Biochemist: The target is a phasin domain-containing protein from an unclassified Bradyrhizobium.

Its sequence: MSDVSQRSAATDEPLATDAASQLVKANKYAFSLWVSSQNVLLDEMMFAGNEILVRAVEETRIFNEFLVKLAEAHSVKDLGTIYQECTRHQLDFVRRDTERLLKHSDRVIHNTAKLVETWRLN

The starting minibinder: LARLGMLAVKGVAGRIIARYNPPDGSDDSKRLAEELFEELKAAARVMIPPVRRELRELERAARNN

Modelled complex:
Amino acid sequence: MSDVSQRSAATDEPLATDAASQLVKANKYAFSLWVSSQNVLLDEMMFAGNEILVRAVEETRIFNEFLVKLAEAHSVKDLGTIYQECTRHQLDFVRRDTERLLKHSDRVIHNTAKLVETWRLN
Amino acid sequence: LARLGMLAVKGVAGRIIARYNPPDGSDDSKRLAEELFEELKAAARVMIPPVRRELRELERAARNN
Repeated sequence: MSDVSQRSAATDEPLATDAASQLVKANKYAFSLWVSSQNVLLDEMMFAGNEILVRAVEETRIFNEFLVKLAEAHSVKDLGTIYQECTRHQLDFVRRDTERLLKHSDRVIHNTAKLVETWRLN
Repeated sequence: LARLGMLAVKGVAGRIIARYNPPDGSDDSKRLAEELFEELKAAARVMIPPVRRELRELERAARNN
């Protein structure tokens, strides 16, 4: 049994029909924004998908090499060397990821702006 | 997964190095660092097979894309 007393919850709204119309309009607009956001995200995922896989392979390969070197290490001094090498690789990946993130953010902002302008101009 | 694993292992390694090279270099701190080092090596050996499997799966996926 659903309670449809949504009309009186607004107390100061004697125009329950107007409030219901605004709710329907807002819900339709929110759904449209949600769909548009999914399309932008999907486009970004398709563009970045191959790069993400290649990066994941590189990171996993370096992690495996790191684990092998760690397992073969003979002293804590060797660990220090391995640690510095790992840090250098991580900094390189962070630098590349930051550049890639900025590039993707620019594309997402640009595509979203075009989508919004297309919607408003039409 | 690999990024989180690397951060965790690197964090443990950093703690081991710090305990091994303290300015006040106590023998107890070095001994603890060596014990943690052996534990870290054992963990690395356990992690290698699943990481290699993940690597091969990722390489296969990248080739198919």

Structural biologist: All the structures and binding effects we discuss are computed predictions, not laboratory measurements.

Biochemist: Say we engineer A13S and F37S into the starting binder, our initial reference. Gain, loss, or no real change in binding?

Structural biologist: A predicted loss. The binder's Ala13 rests on target Leu79, while its Phe37 covers the target's Ala73 through Val76 and Leu79. The variant has no reliable bound model. Two polar serines probably suit this greasy patch poorly.

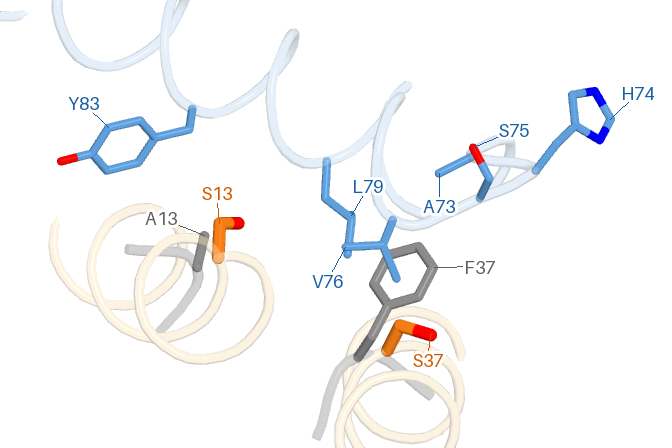
F37S and A13S, with old side chains gray, new ones orange, and target residues, including Val76 and Leu79, blue. Throughout, dashed lines are the polar contacts of just the one model drawn; some don't hold up in repeat predictions, and the text doesn't count them.

Biochemist: Is binding preserved in the design with K10R and I48F?

Structural biologist: No, it's predicted to fall. In the reference, Lys10 hydrogen-bonds to target Thr87 and Gln90, and Ile48 lies against target Leu67 and Val68. Either bulkier replacement might fit badly, but the variant's placement is too uncertain to tell.

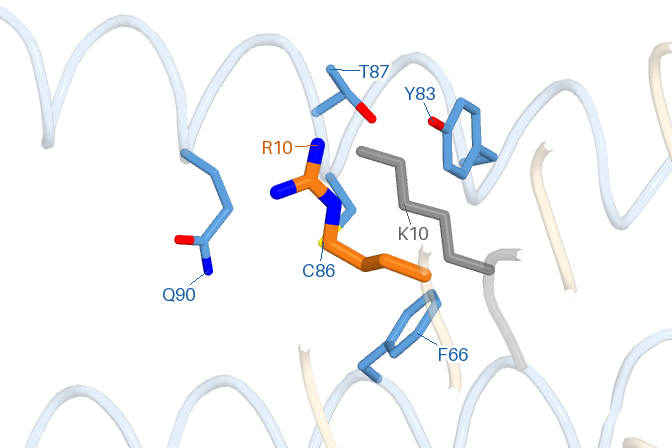
K10R beside target Tyr83, Thr87 and Gln90.

Biochemist: Do K10A, K41P and E54A together favour binding or disfavour it?

Structural biologist: They disfavour it in the prediction, leaving no dependable pose. Alanine cannot make binder Lys10's hydrogen bonds, and proline may distort the second helix where Lys41 bonds to the backbone of target Ala73. Binder Glu54 has no steady contact to lose.

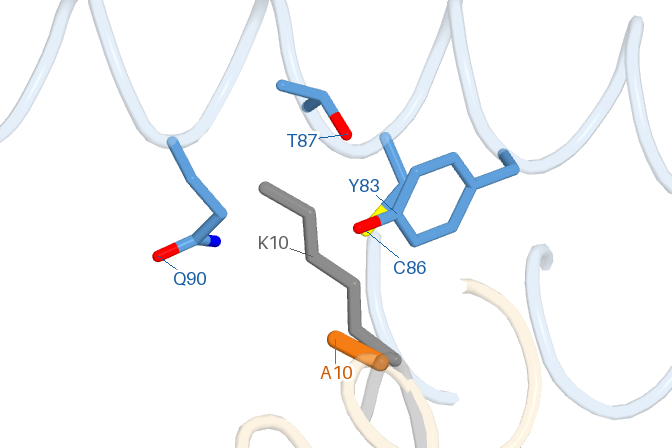
K10A near target Tyr83, Cys86, Thr87 and Gln90.

Biochemist: Comment on whether M6F, K10Y and P50A favour or disfavour binding.

Structural biologist: They favour predicted binding, and this design becomes the reference. Like methionine, Phe6 touches target Phe63, Cys86 and Gln90, but it trades Ile62 for Phe66. Tyr10 keeps the hydrogen bond to target Thr87 and packing against Tyr83, while losing Gln90. Aromatic rings plausibly suit this aromatic surface, though Ala50, outside the interface, may also help by steadying the binder's helix.

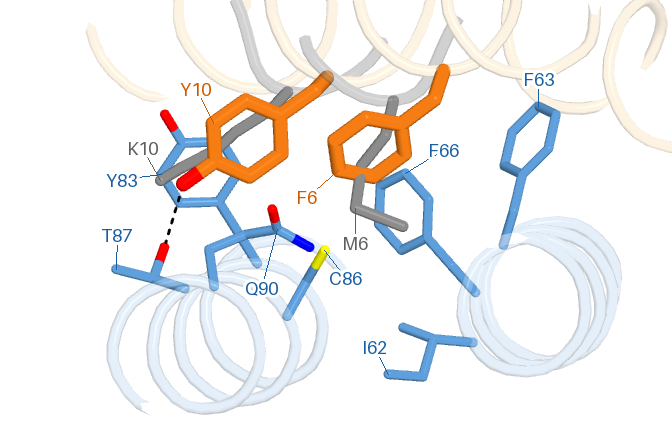
K10Y and M6F among target Phe63, Phe66, Tyr83 and Thr87.

Biochemist: Suppose we introduce F37A and L55F. Gain, loss, or little change?

Structural biologist: A large predicted loss, with no trustworthy pose. Alanine removes the ring covering target Val76 and Leu79, probably leaving a gap. Phenylalanine might also crowd the spot where binder Leu55 meets target Thr60 and Arg61.

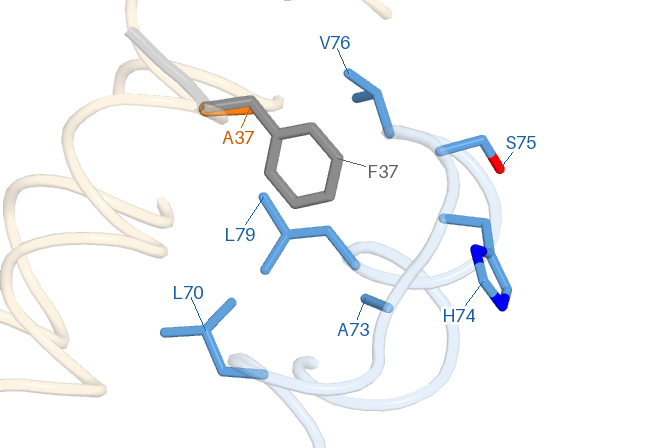
F37A laid onto the reference pose, near target Val76 and Leu79.

Biochemist: Does binding survive F37L alone?

Structural biologist: Yes, it's essentially preserved in the model, and the reference stays. Leu37 gives up target Ala73 and His74 but holds Ser75, Val76 and Leu79. An aromatic ring seems unnecessary here if a sizeable hydrophobic group remains.

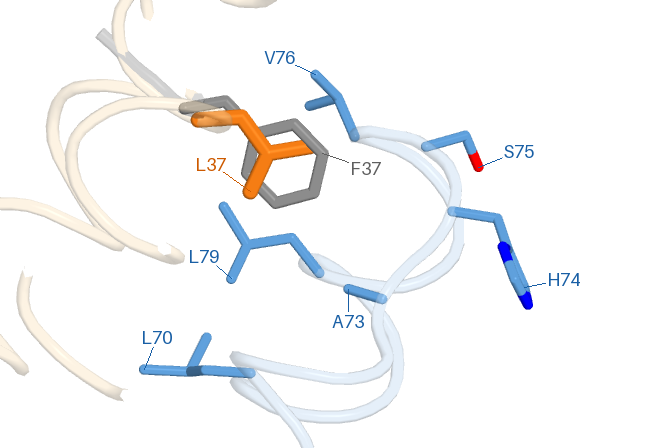
F37L facing target Ser75, Val76 and Leu79.

Biochemist: Do F6L, E59L and A62F help binding or hinder it?

Structural biologist: They're predicted to hinder it. The mutations remove the binder's ring against target Phe63 and Phe66, eliminate its salt bridge to target Arg61, and add bulk where Ala62 meets target Leu53. Without a reliable pose, I can't apportion the blame.

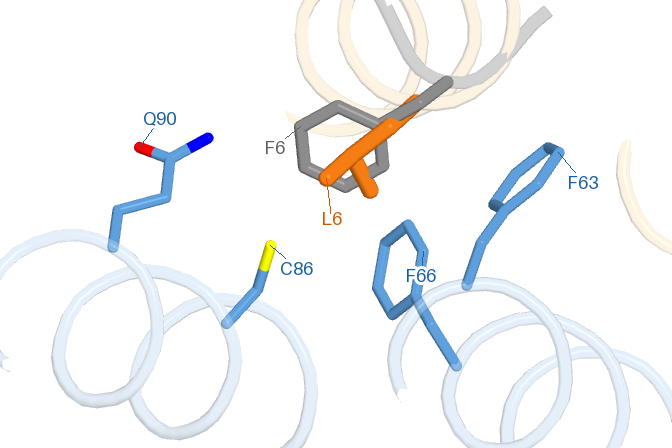
F6L near target Phe63, Phe66, Cys86 and Gln90.

Biochemist: Tell me whether F6Y, R52K and L58F favour or disfavour binding.

Structural biologist: They disfavour computed binding. Tyr6 keeps the ring's contacts and adds a hydrogen bond to target Gln90. Lys52 settles against target Asn64, which arginine only grazes, and Phe58 exchanges target Thr60 for Val57. These contacts don't explain the decline, but an extra hydrogen bond evidently guarantees nothing.

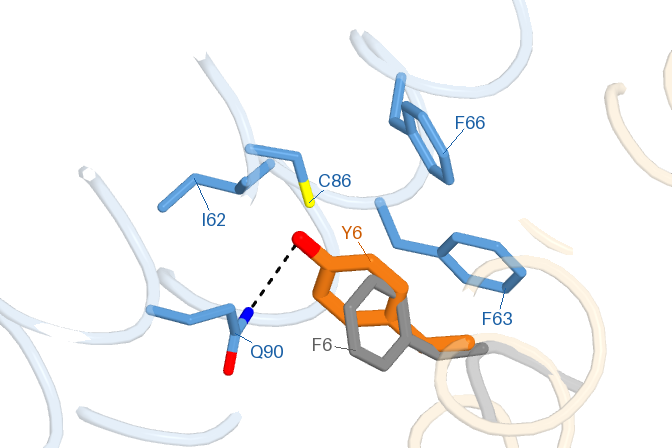
F6Y with target Phe63, Phe66 and Gln90.

Biochemist: Say we build in G5S, V12A and F37L. Gain, loss, or neither?

Structural biologist: A predicted gain, and all three carry forward. Ser5 rests against target Phe63, which glycine hardly reaches. Binder position 12 makes no steady contact either way, and Leu37 again covers target Ser75, Val76 and Leu79. Since F37L alone is neutral, the benefit probably involves the other mutations or the combination.

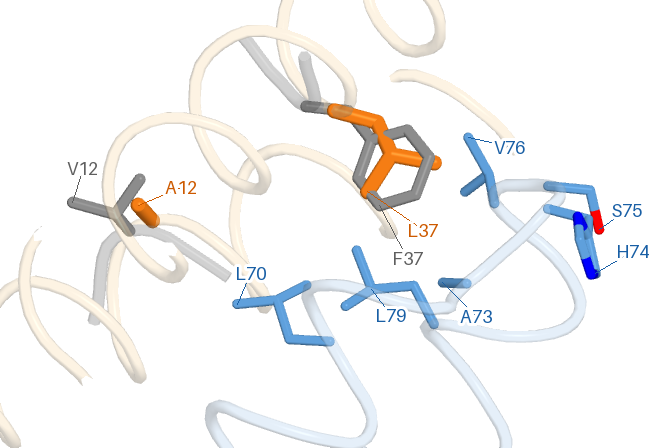
F37L and V12A, with target Leu70, Val76 and Leu79.

Biochemist: Is binding preserved in the L7Q variant?

Structural biologist: Preserved and improved, by prediction, so Gln7 joins the reference. Neither side chain consistently touches the target. Nearby, binder Phe6 swaps target Gln90 for Ile62, and binder Tyr10 picks up that glutamine. An exposed position may simply prefer a polar residue, though the contacts give no clear reason.

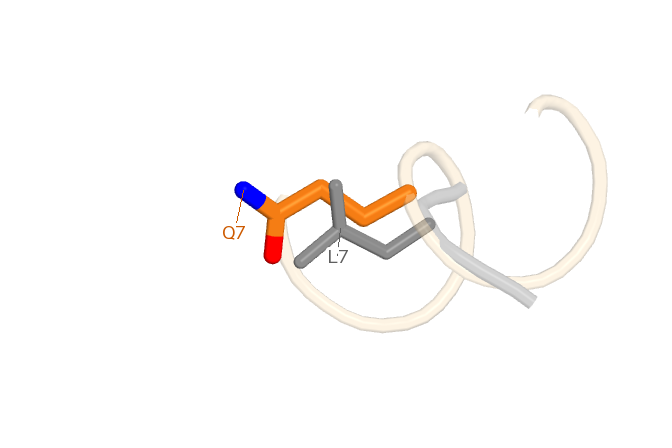
L7Q, with no target residue close enough to draw.

Biochemist: Do A13V, I16Q and N65R favour binding or disfavour it?

Structural biologist: They strongly disfavour it in the model. Val13 adds contacts with target Phe66 and Leu70, and Arg65 leans on target Asn50. However, Gln16 only brushes target Leu79, whereas isoleucine covers both it and Val76. Binder Arg45 also loses its hydrogen bond to target Ala71. Lost hydrophobic packing or crowding by valine could be responsible.

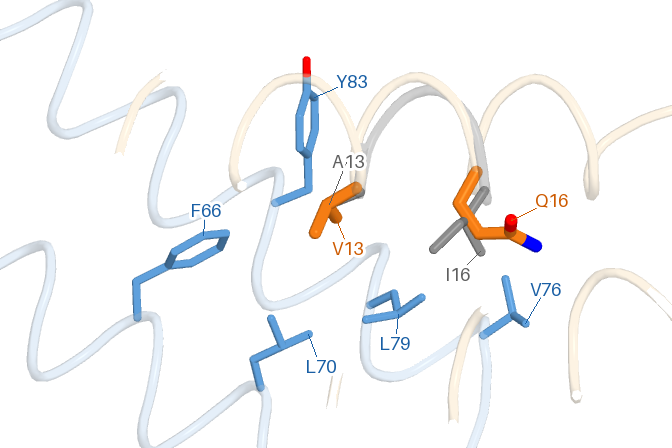
A13V and I16Q near target Phe66, Leu70, Val76 and Leu79.

Biochemist: Comment on whether R3Y with A61E helps or hurts.

Structural biologist: Neither, as predicted, so the reference stands. Tyr3 still touches target Glu59 without arginine's salt bridge, and Glu61 meets target Leu53 as alanine does. That salt bridge looks dispensable in this combination.

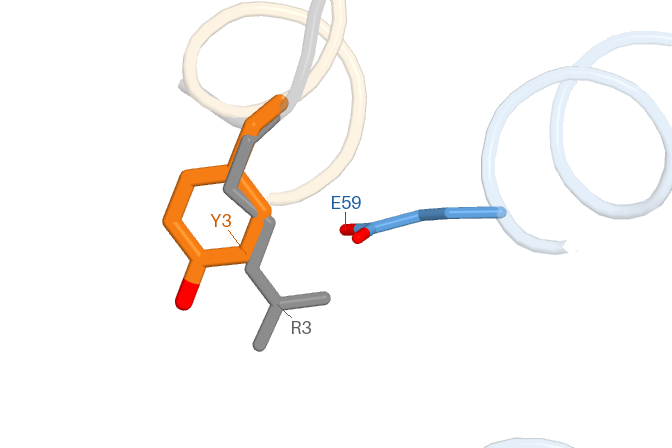
R3Y beside target Glu59.

Biochemist: Imagine we add Y20I and K41F. Gain, loss, or no real change?

Structural biologist: A large computed loss. Ile20 still touches target Val76, but Phe41 loses lysine's contact with target Ala71 and its hydrogen bond to the Ala73 backbone. The binder's first helix also sheds contacts with target Val76, Leu79 and Gly80. The hydrogen bond may anchor this end, although neither mutation is isolated.

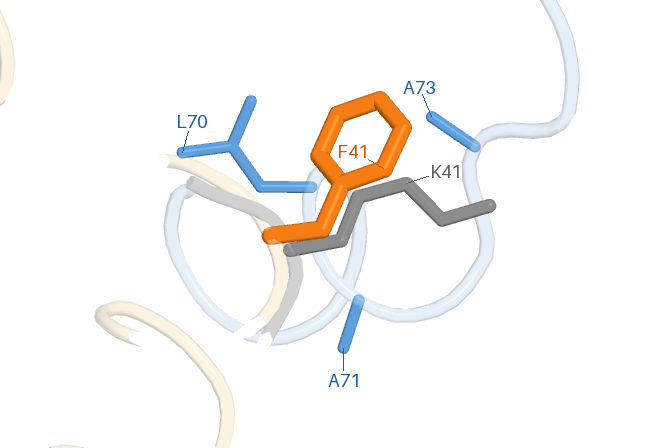
K41F next to target Leu70, Ala71 and Ala73.

Biochemist: Does the design with L1S and I17V retain binding?

Structural biologist: It's predicted to bind better, and becomes the reference. Val17 keeps target Leu79 and Gly80 but lets go of Tyr83, as does binder Ala13. Position 1 has no steady contact before or after. The contacts leave this gain unexplained.

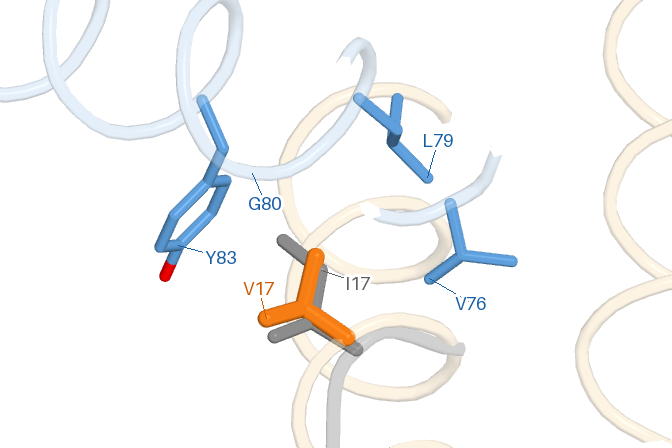
I17V near target Leu79, Gly80 and Tyr83.

Biochemist: Do K41R, R45F and V51L favour binding or disfavour it?

Structural biologist: Neither, it seems from the prediction, so they aren't kept. Phe45 loses the hydrogen bond to the backbone of target Ala71, but Arg41 bonds to the backbone at both Ala71 and Ala73, perhaps compensating. Leu51 keeps valine's partners and also reaches target Thr60.

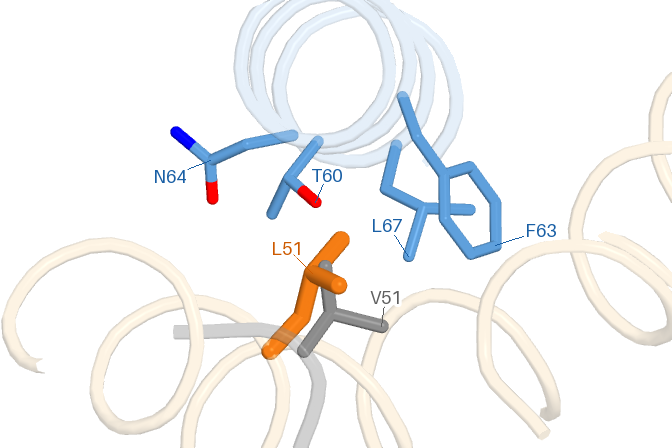
V51L among target Thr60, Phe63, Asn64 and Leu67.

Biochemist: Tell me whether E54T favours or disfavours binding.

Structural biologist: It does neither in the model, and the reference is unchanged. Both glutamate and threonine merely skim target Thr60, consistent with a peripheral position.

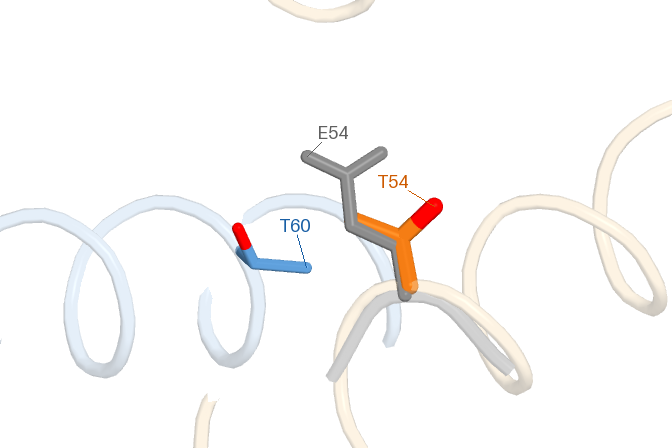
E54T beside target Thr60.

Biochemist: Say we engineer A13K into the binder. Gain, loss, or no real change?

Structural biologist: A large predicted loss, with no credible bound arrangement. Binder Ala13 is tucked against target Leu79, where a long, charged lysine probably finds neither room nor enough water.

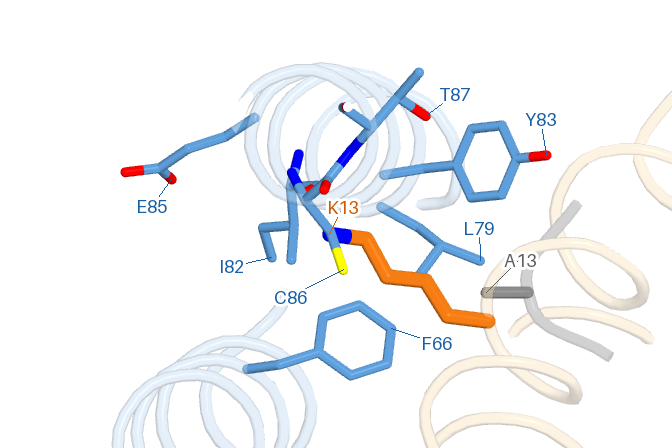
A13K laid onto the reference pose, near target Phe66, Leu79 and Tyr83.

Biochemist: Which design comes out best overall?

Structural biologist: The one carrying L1S, G5S, M6F, L7Q, K10Y, V12A, I17V, F37L and P50A. Its predicted binding is far better than the starting design's, and its interface is confidently modelled.

Its sequence: SARLSFQAVYGAAGRIVARYNPPDGSDDSKRLAEELLEELKAAARVMIPAVRRELRELERAARNN

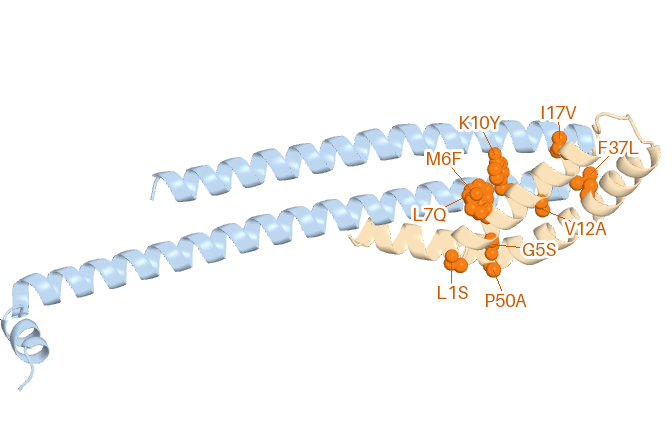
The whole final complex, with the target pale blue, the binder pale orange, and side chains that differ from the start as orange spheres.

Biochemist: So what does this target want from a binder?

Structural biologist: The predictions favour two helices presenting a largely hydrophobic face. On the first, they favour Phe6 against target Phe63 and Phe66, alongside Tyr10, which lies on target Tyr83 and hydrogen-bonds to Thr87. They also favour a small Ala13 and aliphatic residues at binder positions 16 and 17 around target Leu79.

On the second helix, position 37 takes leucine or phenylalanine, and position 41 appears to want lysine or arginine donating a hydrogen bond to the target's backbone. The binder's Ile48, Val51, Leu55 and Leu58 extend the hydrophobic strip, and its Glu59 pairs with target Arg61. Away from the interface, glutamine is preferred to leucine at binder position 7.

The clearest thing to avoid is lysine at 13. Designs with serine or alanine at 37, glutamine at 16, proline or phenylalanine at 41, or phenylalanine at 48, 55 or 58 are also predicted to bind worse, though each of those warnings comes from mutations made in combination.